Interviewer: The target is a bacterial DUF7710 domain-containing protein: MIKVNMEEIWVFNGAMARFPSGIFFSLDNAKDWIKENRLTGVLTKYPVNKGVYDWAIENNFFCAIEDKHKTPSFIGGFTCASMEHLHFEDGVED

The starting binder is an antibody Fv: VH: QVQLVQSGAEVKKPGASVKVSCKAFGYTSLLILIHWVRQAPGQGLEWVGWIDIGHGMINYAQKFQGRVTMTRDTSISTAYMELSRLRSDDTAVYYCARSPDTRMKRYIWGQGTMVTVSS VL: DIQMTQSPSSVSASVGDRVTIACRASESISNYVNWYQQRPGKAPQLLIYAASNLQSGVPSRFSGSGSGTDFTLTINSLQPEDFATYYCQQNYNNTLTFGGGTKLEIK

Where do they meet?

Designer: All structures and outcomes here are computed predictions, untested by experiment. Numbering runs sequentially along each chain, not by an antibody scheme. Heavy-chain CDR-H1 and CDR-H3 meet the target strand carrying His85, Leu86 and His87, near acidic Glu84, Glu93 and Asp94. CDR-H2 faces target Phe62, Phe78 and Ala81. No light-chain contacts appear.

Interviewer: I'm tempted to drop heavy-chain aspartate 52 to arginine. Would I miss a better binder?

Designer: No, predicted binding falls sharply. The aspartate hydrogen-bonds to the backbone of target Ala81, while the mutant has no reliable placement. A long, positive side chain probably cannot fill that role.

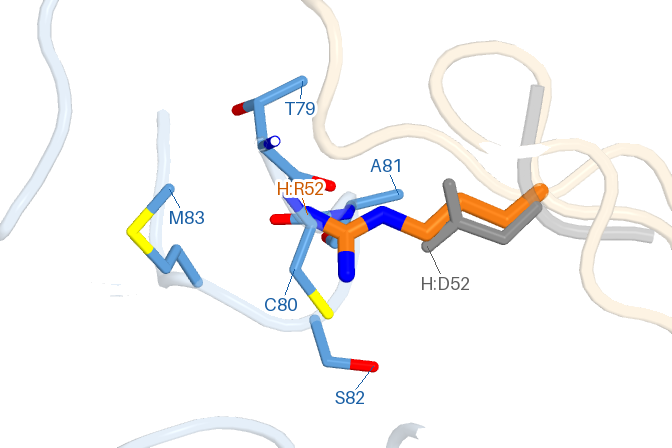
Heavy-chain aspartate 52 to arginine, with the old side chain gray, the new orange, and target Thr79 through Met83 blue. Throughout, dashed lines are the polar contacts of just the one model drawn; only those that persist from model to model count as bonds in the text.

Interviewer: How would binding shift with heavy-chain tyrosine 27 to tryptophan, histidine 55 to methionine and threonine 102 to tyrosine?

Designer: It would likely weaken greatly. The original residues touch target His87, Phe62 and His85 respectively. No convincing complex emerges, and the three effects cannot be separated.

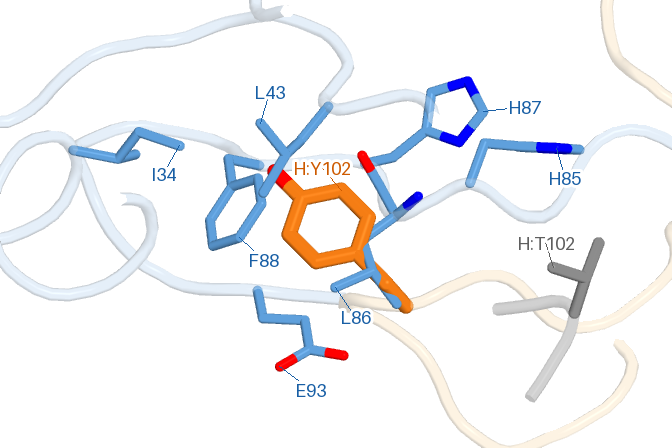
Heavy-chain threonine 102 to tyrosine, with target His85, Leu86 and His87.

Interviewer: How does heavy-chain histidine 55 to asparagine compare with the start?

Designer: It outperforms it in predicted affinity and becomes the current lead. Asparagine still rests against target Phe62 and Phe78, and trades contact with Cys80 for a hydrogen bond to the Thr79 backbone. That bond plausibly explains the gain.

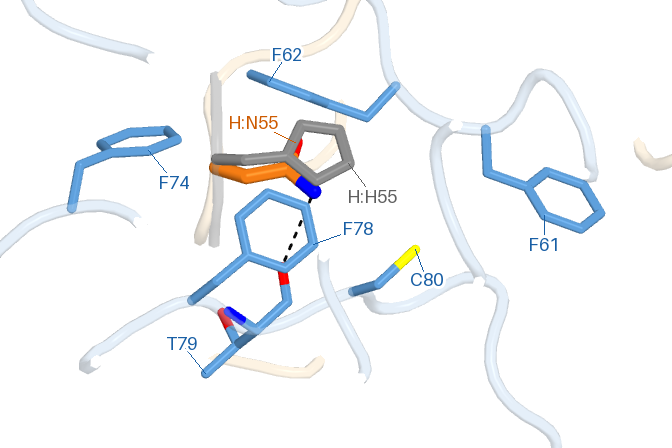
Heavy-chain histidine 55 to asparagine, with target Phe62, Phe78 and Thr79.

Interviewer: Does heavy-chain aspartate 101 to tyrosine make the binder less effective?

Designer: Yes, in the prediction. Tyrosine removes a negative charge near target Glu93, keeps Leu86 and reaches His85. However, heavy-chain Thr102 loses its packing against target His85, and heavy-chain Tyr27 leaves target His87, suggesting that the ring disturbs the fit.

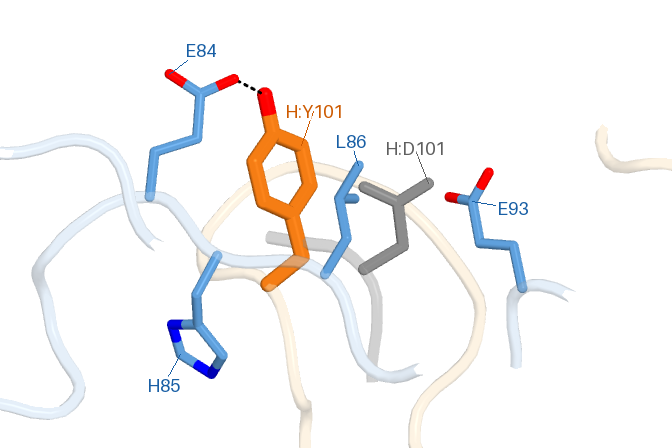
Heavy-chain aspartate 101 to tyrosine, with target His85, Leu86 and Glu93.

Interviewer: Would dropping heavy-chain proline 100 to serine mean missing a better binder?

Designer: No, predicted binding is about the same, so proline stays. A backbone hydrogen bond with target His87 gives way to a bond to the Asp94 backbone. Heavy-chain Arg98 also swaps its hydrogen bond to target His87 for a salt bridge with Asp94. These exchanges may cancel.

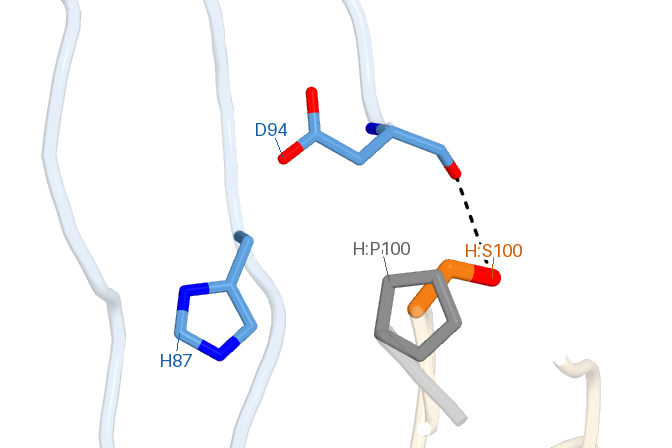
Heavy-chain proline 100 to serine, with target His87 and Asp94.

Interviewer: How would binding respond to heavy-chain aspartate 52 to alanine?

Designer: It is expected to weaken greatly, with no dependable binding arrangement. Alanine's side chain cannot hydrogen-bond to target Ala81. Since small and large replacements both suffer, that bond probably matters.

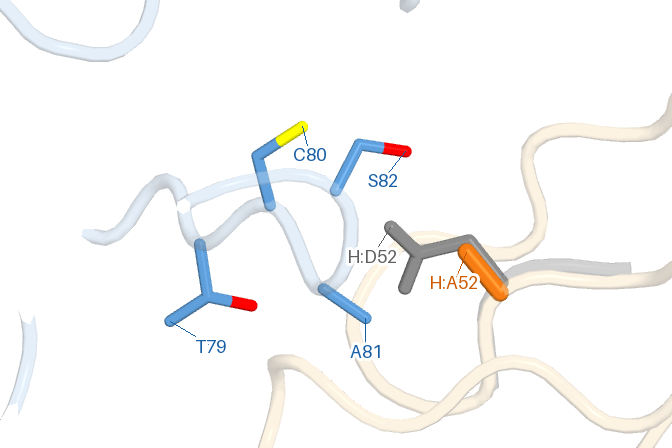
Heavy-chain aspartate 52 to alanine, with target Cys80, Ala81 and Ser82.

Interviewer: How does heavy-chain asparagine 55 to aspartate compare with the current lead?

Designer: Its predicted affinity falls far short, and its placement is uncertain. Aspartate has a similar shape but lacks the amide donor that may engage the target Thr79 backbone. Its charge probably also sits poorly beside target Phe62 and Phe78.

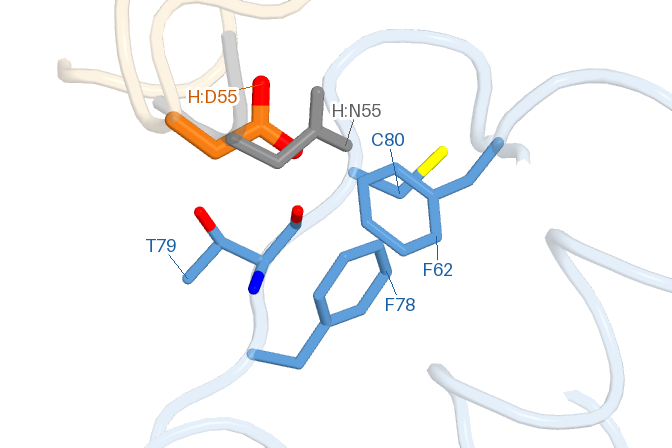
Heavy-chain asparagine 55 to aspartate, with target Phe62, Phe78 and Thr79.

Interviewer: Does heavy-chain aspartate 101 to asparagine make the binder less effective?

Designer: No, it is predicted to be more effective, and this mutant becomes the current lead. Contact with target Leu86 persists, while likely repulsion from Glu93 turns into a hydrogen bond. A neutral amide seems to suit this acidic patch.

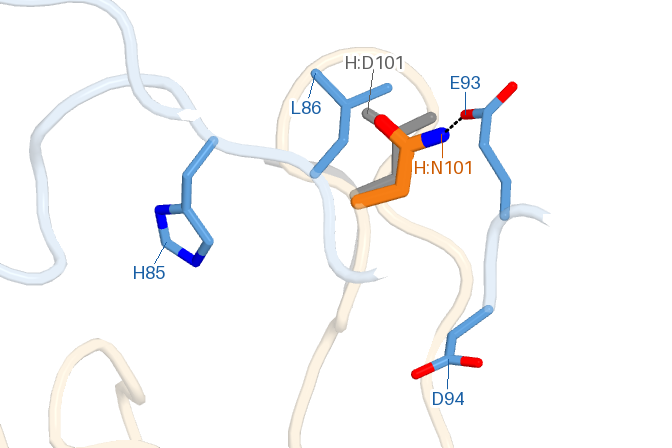
Heavy-chain aspartate 101 to asparagine, with target Leu86, Glu93 and Asp94.

Interviewer: Would I lose a better binder by skipping heavy-chain leucine 31 to tyrosine, aspartate 52 to histidine and methionine 57 to isoleucine?

Designer: No, modelled binding declines steeply, leaving no trustworthy structure. The leucine lies against target Thr44 and His85, the aspartate bonds to Ala81, and the methionine covers Phe62. Losing the aspartate may be enough, though this mutant cannot show that.

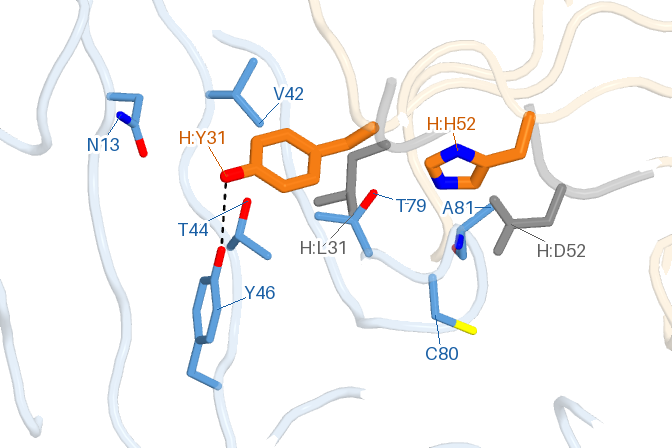
Heavy-chain leucine 31 to tyrosine and aspartate 52 to histidine, with target Thr44, Cys80 and Ala81.

Interviewer: How would binding shift with heavy-chain proline 100 to tyrosine?

Designer: It is predicted to weaken. Tyrosine still touches target Asp94, but both it and heavy-chain Leu31 lose backbone hydrogen bonds to target His87. Unlike serine, it brings no new bond that might compensate.

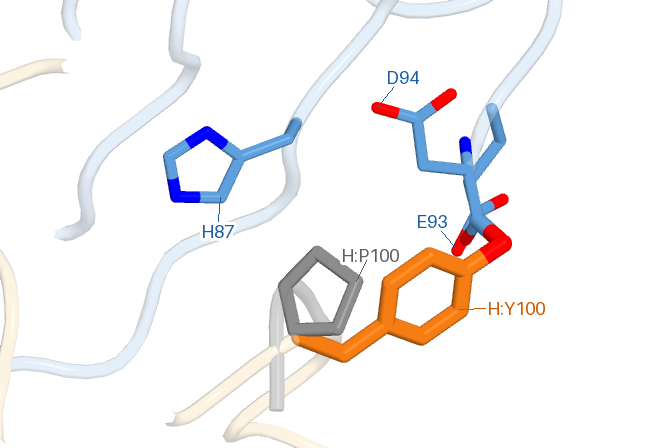
Heavy-chain proline 100 to tyrosine, with target His87, Glu93 and Asp94.

Interviewer: How does heavy-chain arginine 103 to leucine compare with the current lead?

Designer: It matches it closely in predicted affinity, and arginine stays. Leucine keeps touching target Glu84 and Leu86 but gives up Leu27 and the Glu84 salt bridge, which therefore seems dispensable.

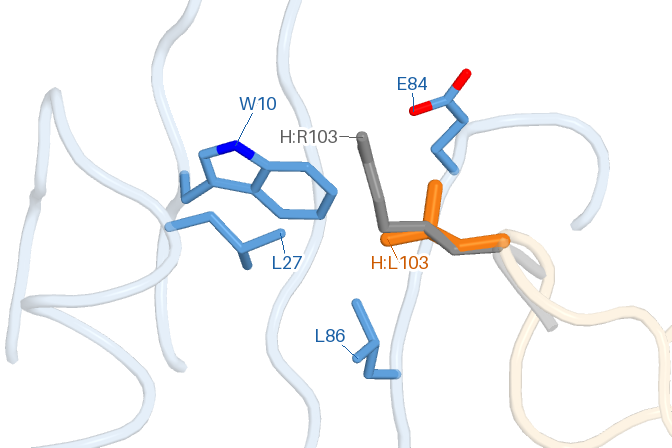
Heavy-chain arginine 103 to leucine, with target Leu27, Glu84 and Leu86.

Interviewer: Do heavy-chain leucine 31 to isoleucine, asparagine 55 to histidine and proline 100 to isoleucine make the binder less effective?

Designer: Yes, far less, as modelled. Heavy-chain Ile31 trades target Thr44, Cys80 and Ala81 for Val42 and Thr79, and loses its backbone bond to His85. Heavy-chain His55 lacks the bond to target Thr79, while heavy-chain Ile100 keeps proline's contacts. No single change can take the blame.

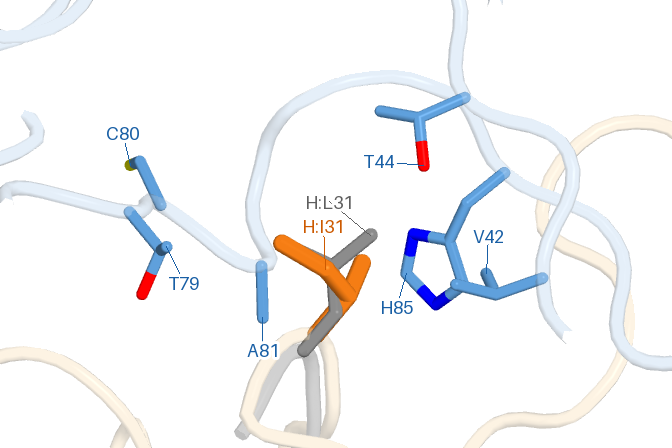
Heavy-chain leucine 31 to isoleucine, with target Val42, Thr44, Thr79 and His85.

Interviewer: Suppose I drop heavy-chain leucine 31 to asparagine, asparagine 55 to tryptophan and arginine 103 to lysine. Am I missing a better binder?

Designer: No, predicted binding is much poorer, and the antibody cannot be placed reliably. Lost hydrophobic contact with target Thr44 and Cys80, or crowding near Phe78, could contribute, but neither is isolated.

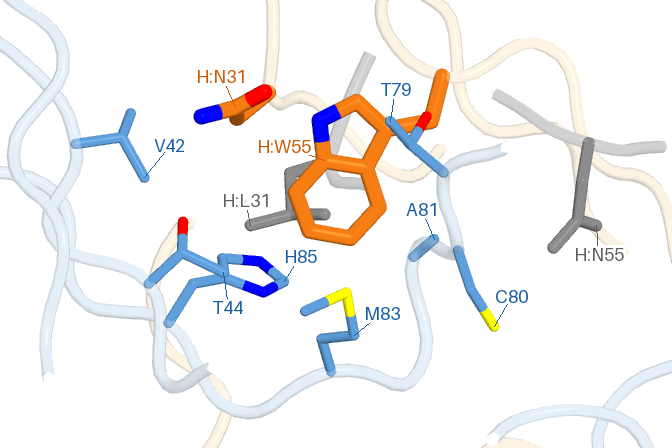
Heavy-chain leucine 31 to asparagine and asparagine 55 to tryptophan, with target Thr44, Thr79 and Cys80.

Interviewer: What happens to binding with heavy-chain asparagine 55 to phenylalanine, methionine 57 to isoleucine and arginine 103 to threonine?

Designer: It is expected to weaken greatly. Phenylalanine reaches target Phe74 and Gly77 but loses the Thr79 hydrogen bond. Isoleucine exchanges target Cys63 for Phe78, and threonine retains none of arginine's contacts. The new packing apparently cannot offset the combined losses.

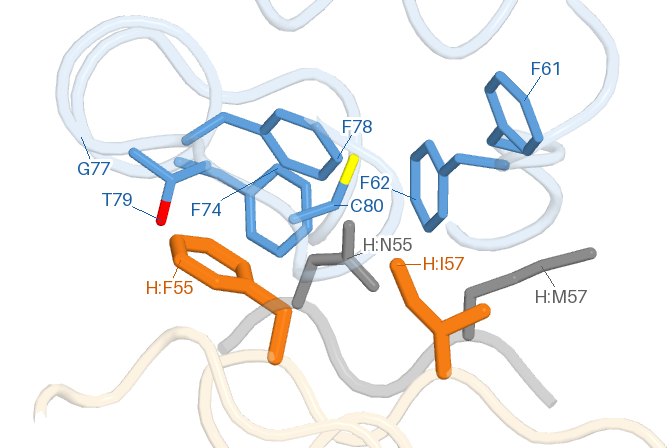
Heavy-chain asparagine 55 to phenylalanine and methionine 57 to isoleucine, with target Phe62, Phe74 and Phe78.

Interviewer: How does the mutant with heavy-chain tyrosine 27 to histidine, threonine 28 to serine and leucine 33 to methionine compare?

Designer: It outperforms the current lead in predicted affinity, so all three changes carry forward. Histidine keeps target His87 but loses Ala15, Thr40 and Gly41. Serine grazes target Ala15, where threonine has no lasting contact, and methionine only brushes Ala81 and Ser82, where leucine rests on Ala81. These contacts do not explain the gain.

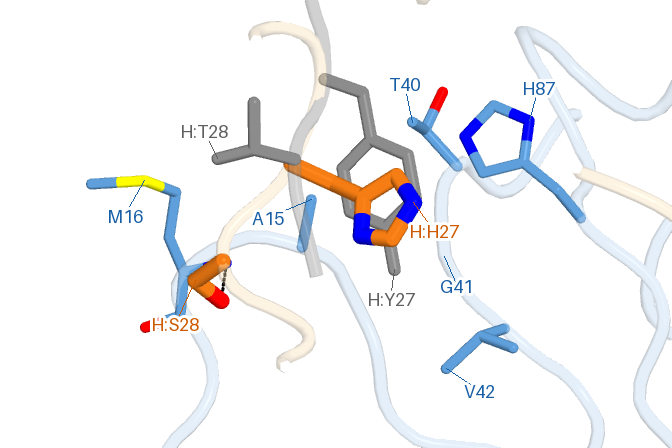
Heavy-chain tyrosine 27 to histidine and threonine 28 to serine, with target Ala15, Thr40 and His87.

Interviewer: Does heavy-chain arginine 106 to leucine make the binder less effective?

Designer: Yes, predicted binding is far weaker. Contact with target Asp94 disappears, the antibody shifts, and heavy-chain Pro100 loses its backbone bond with target His87. A positive side chain near this acidic patch may help position the loop.

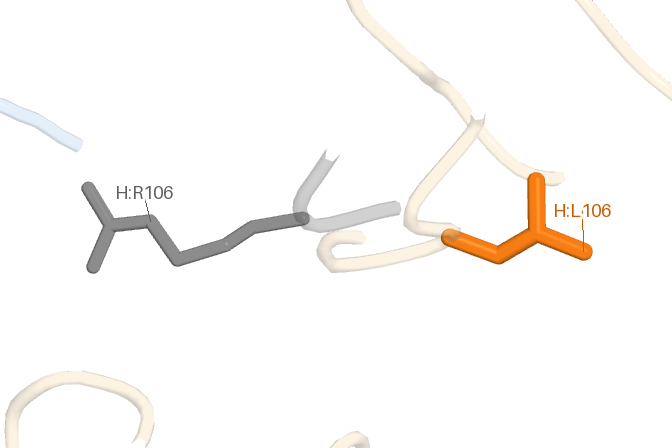
Heavy-chain arginine 106 to leucine, with no target residue close enough to draw.

Interviewer: Would leaving out heavy-chain asparagine 101 to proline cost me a better binder?

Designer: No, computed binding drops sharply. Proline touches target His85 but loses Leu86 and the bonds to Glu93 and Asp94. Heavy-chain Pro100 and Thr102 also lose their backbone pairing with the target strand, perhaps because the rigid ring distorts the loop.

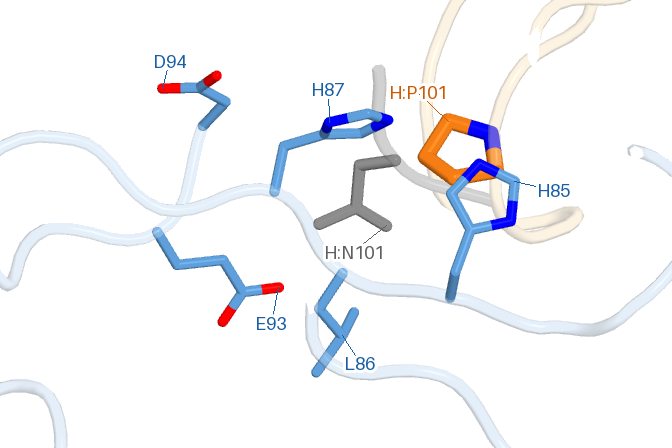
Heavy-chain asparagine 101 to proline, with target His85, Leu86, Glu93 and Asp94.

Interviewer: How would binding shift with heavy-chain asparagine 101 to tyrosine?

Designer: It is predicted to weaken greatly. Tyrosine only skims target Met83, Glu84 and His85. Asparagine's hydrogen bonds and the flanking backbone pairing both vanish, again suggesting too much bulk.

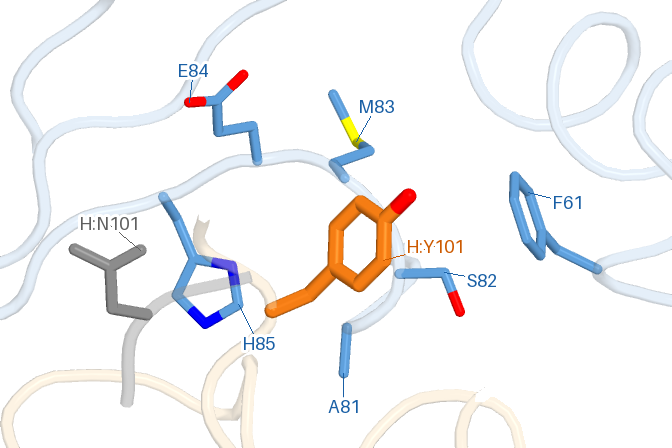
Heavy-chain asparagine 101 to tyrosine, with target Met83, Glu84 and His85.

Interviewer: Which design is best overall?

Designer: The one carrying heavy-chain His27, Ser28, Met33, Asn55 and Asn101. It has a confidently modelled interface and is predicted to bind far better than the start: VH: QVQLVQSGAEVKKPGASVKVSCKAFGHSSLLIMIHWVRQAPGQGLEWVGWIDIGNGMINYAQKFQGRVTMTRDTSISTAYMELSRLRSDDTAVYYCARSPNTRMKRYIWGQGTMVTVSS VL: DIQMTQSPSSVSASVGDRVTIACRASESISNYVNWYQQRPGKAPQLLIYAASNLQSGVPSRFSGSGSGTDFTLTINSLQPEDFATYYCQQNYNNTLTFGGGTKLEIK

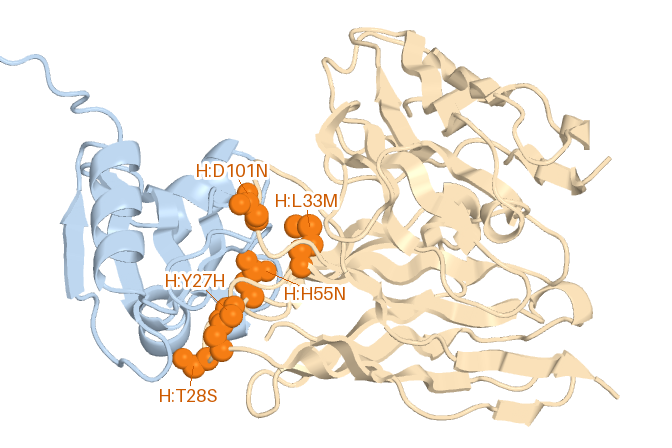
The final complex, with the target pale blue, the binder pale orange, and side chains that differ from the start as orange spheres.

Interviewer: What does this target want from a binder?

Designer: The predictions favor backbone pairing of heavy-chain Pro100 and Thr102 with target His87 and His85. Between them, a compact neutral amide at heavy-chain 101 suits target Glu93, with heavy-chain Arg106 beside target Asp94. They also favor short polar side chains that bond to the target backbone: heavy-chain Asp52 to target Ala81, and heavy-chain Asn55 to target Thr79. Heavy-chain Leu31 and Met57 supply hydrophobic contact, though neither is varied alone.

On the heavy chain, serine at 100 and leucine at 103 appear tolerated. The predictions argue against replacing Asp52 or Arg106, negative charge at 55 or 101, tyrosine at 100 or 101, and proline at 101.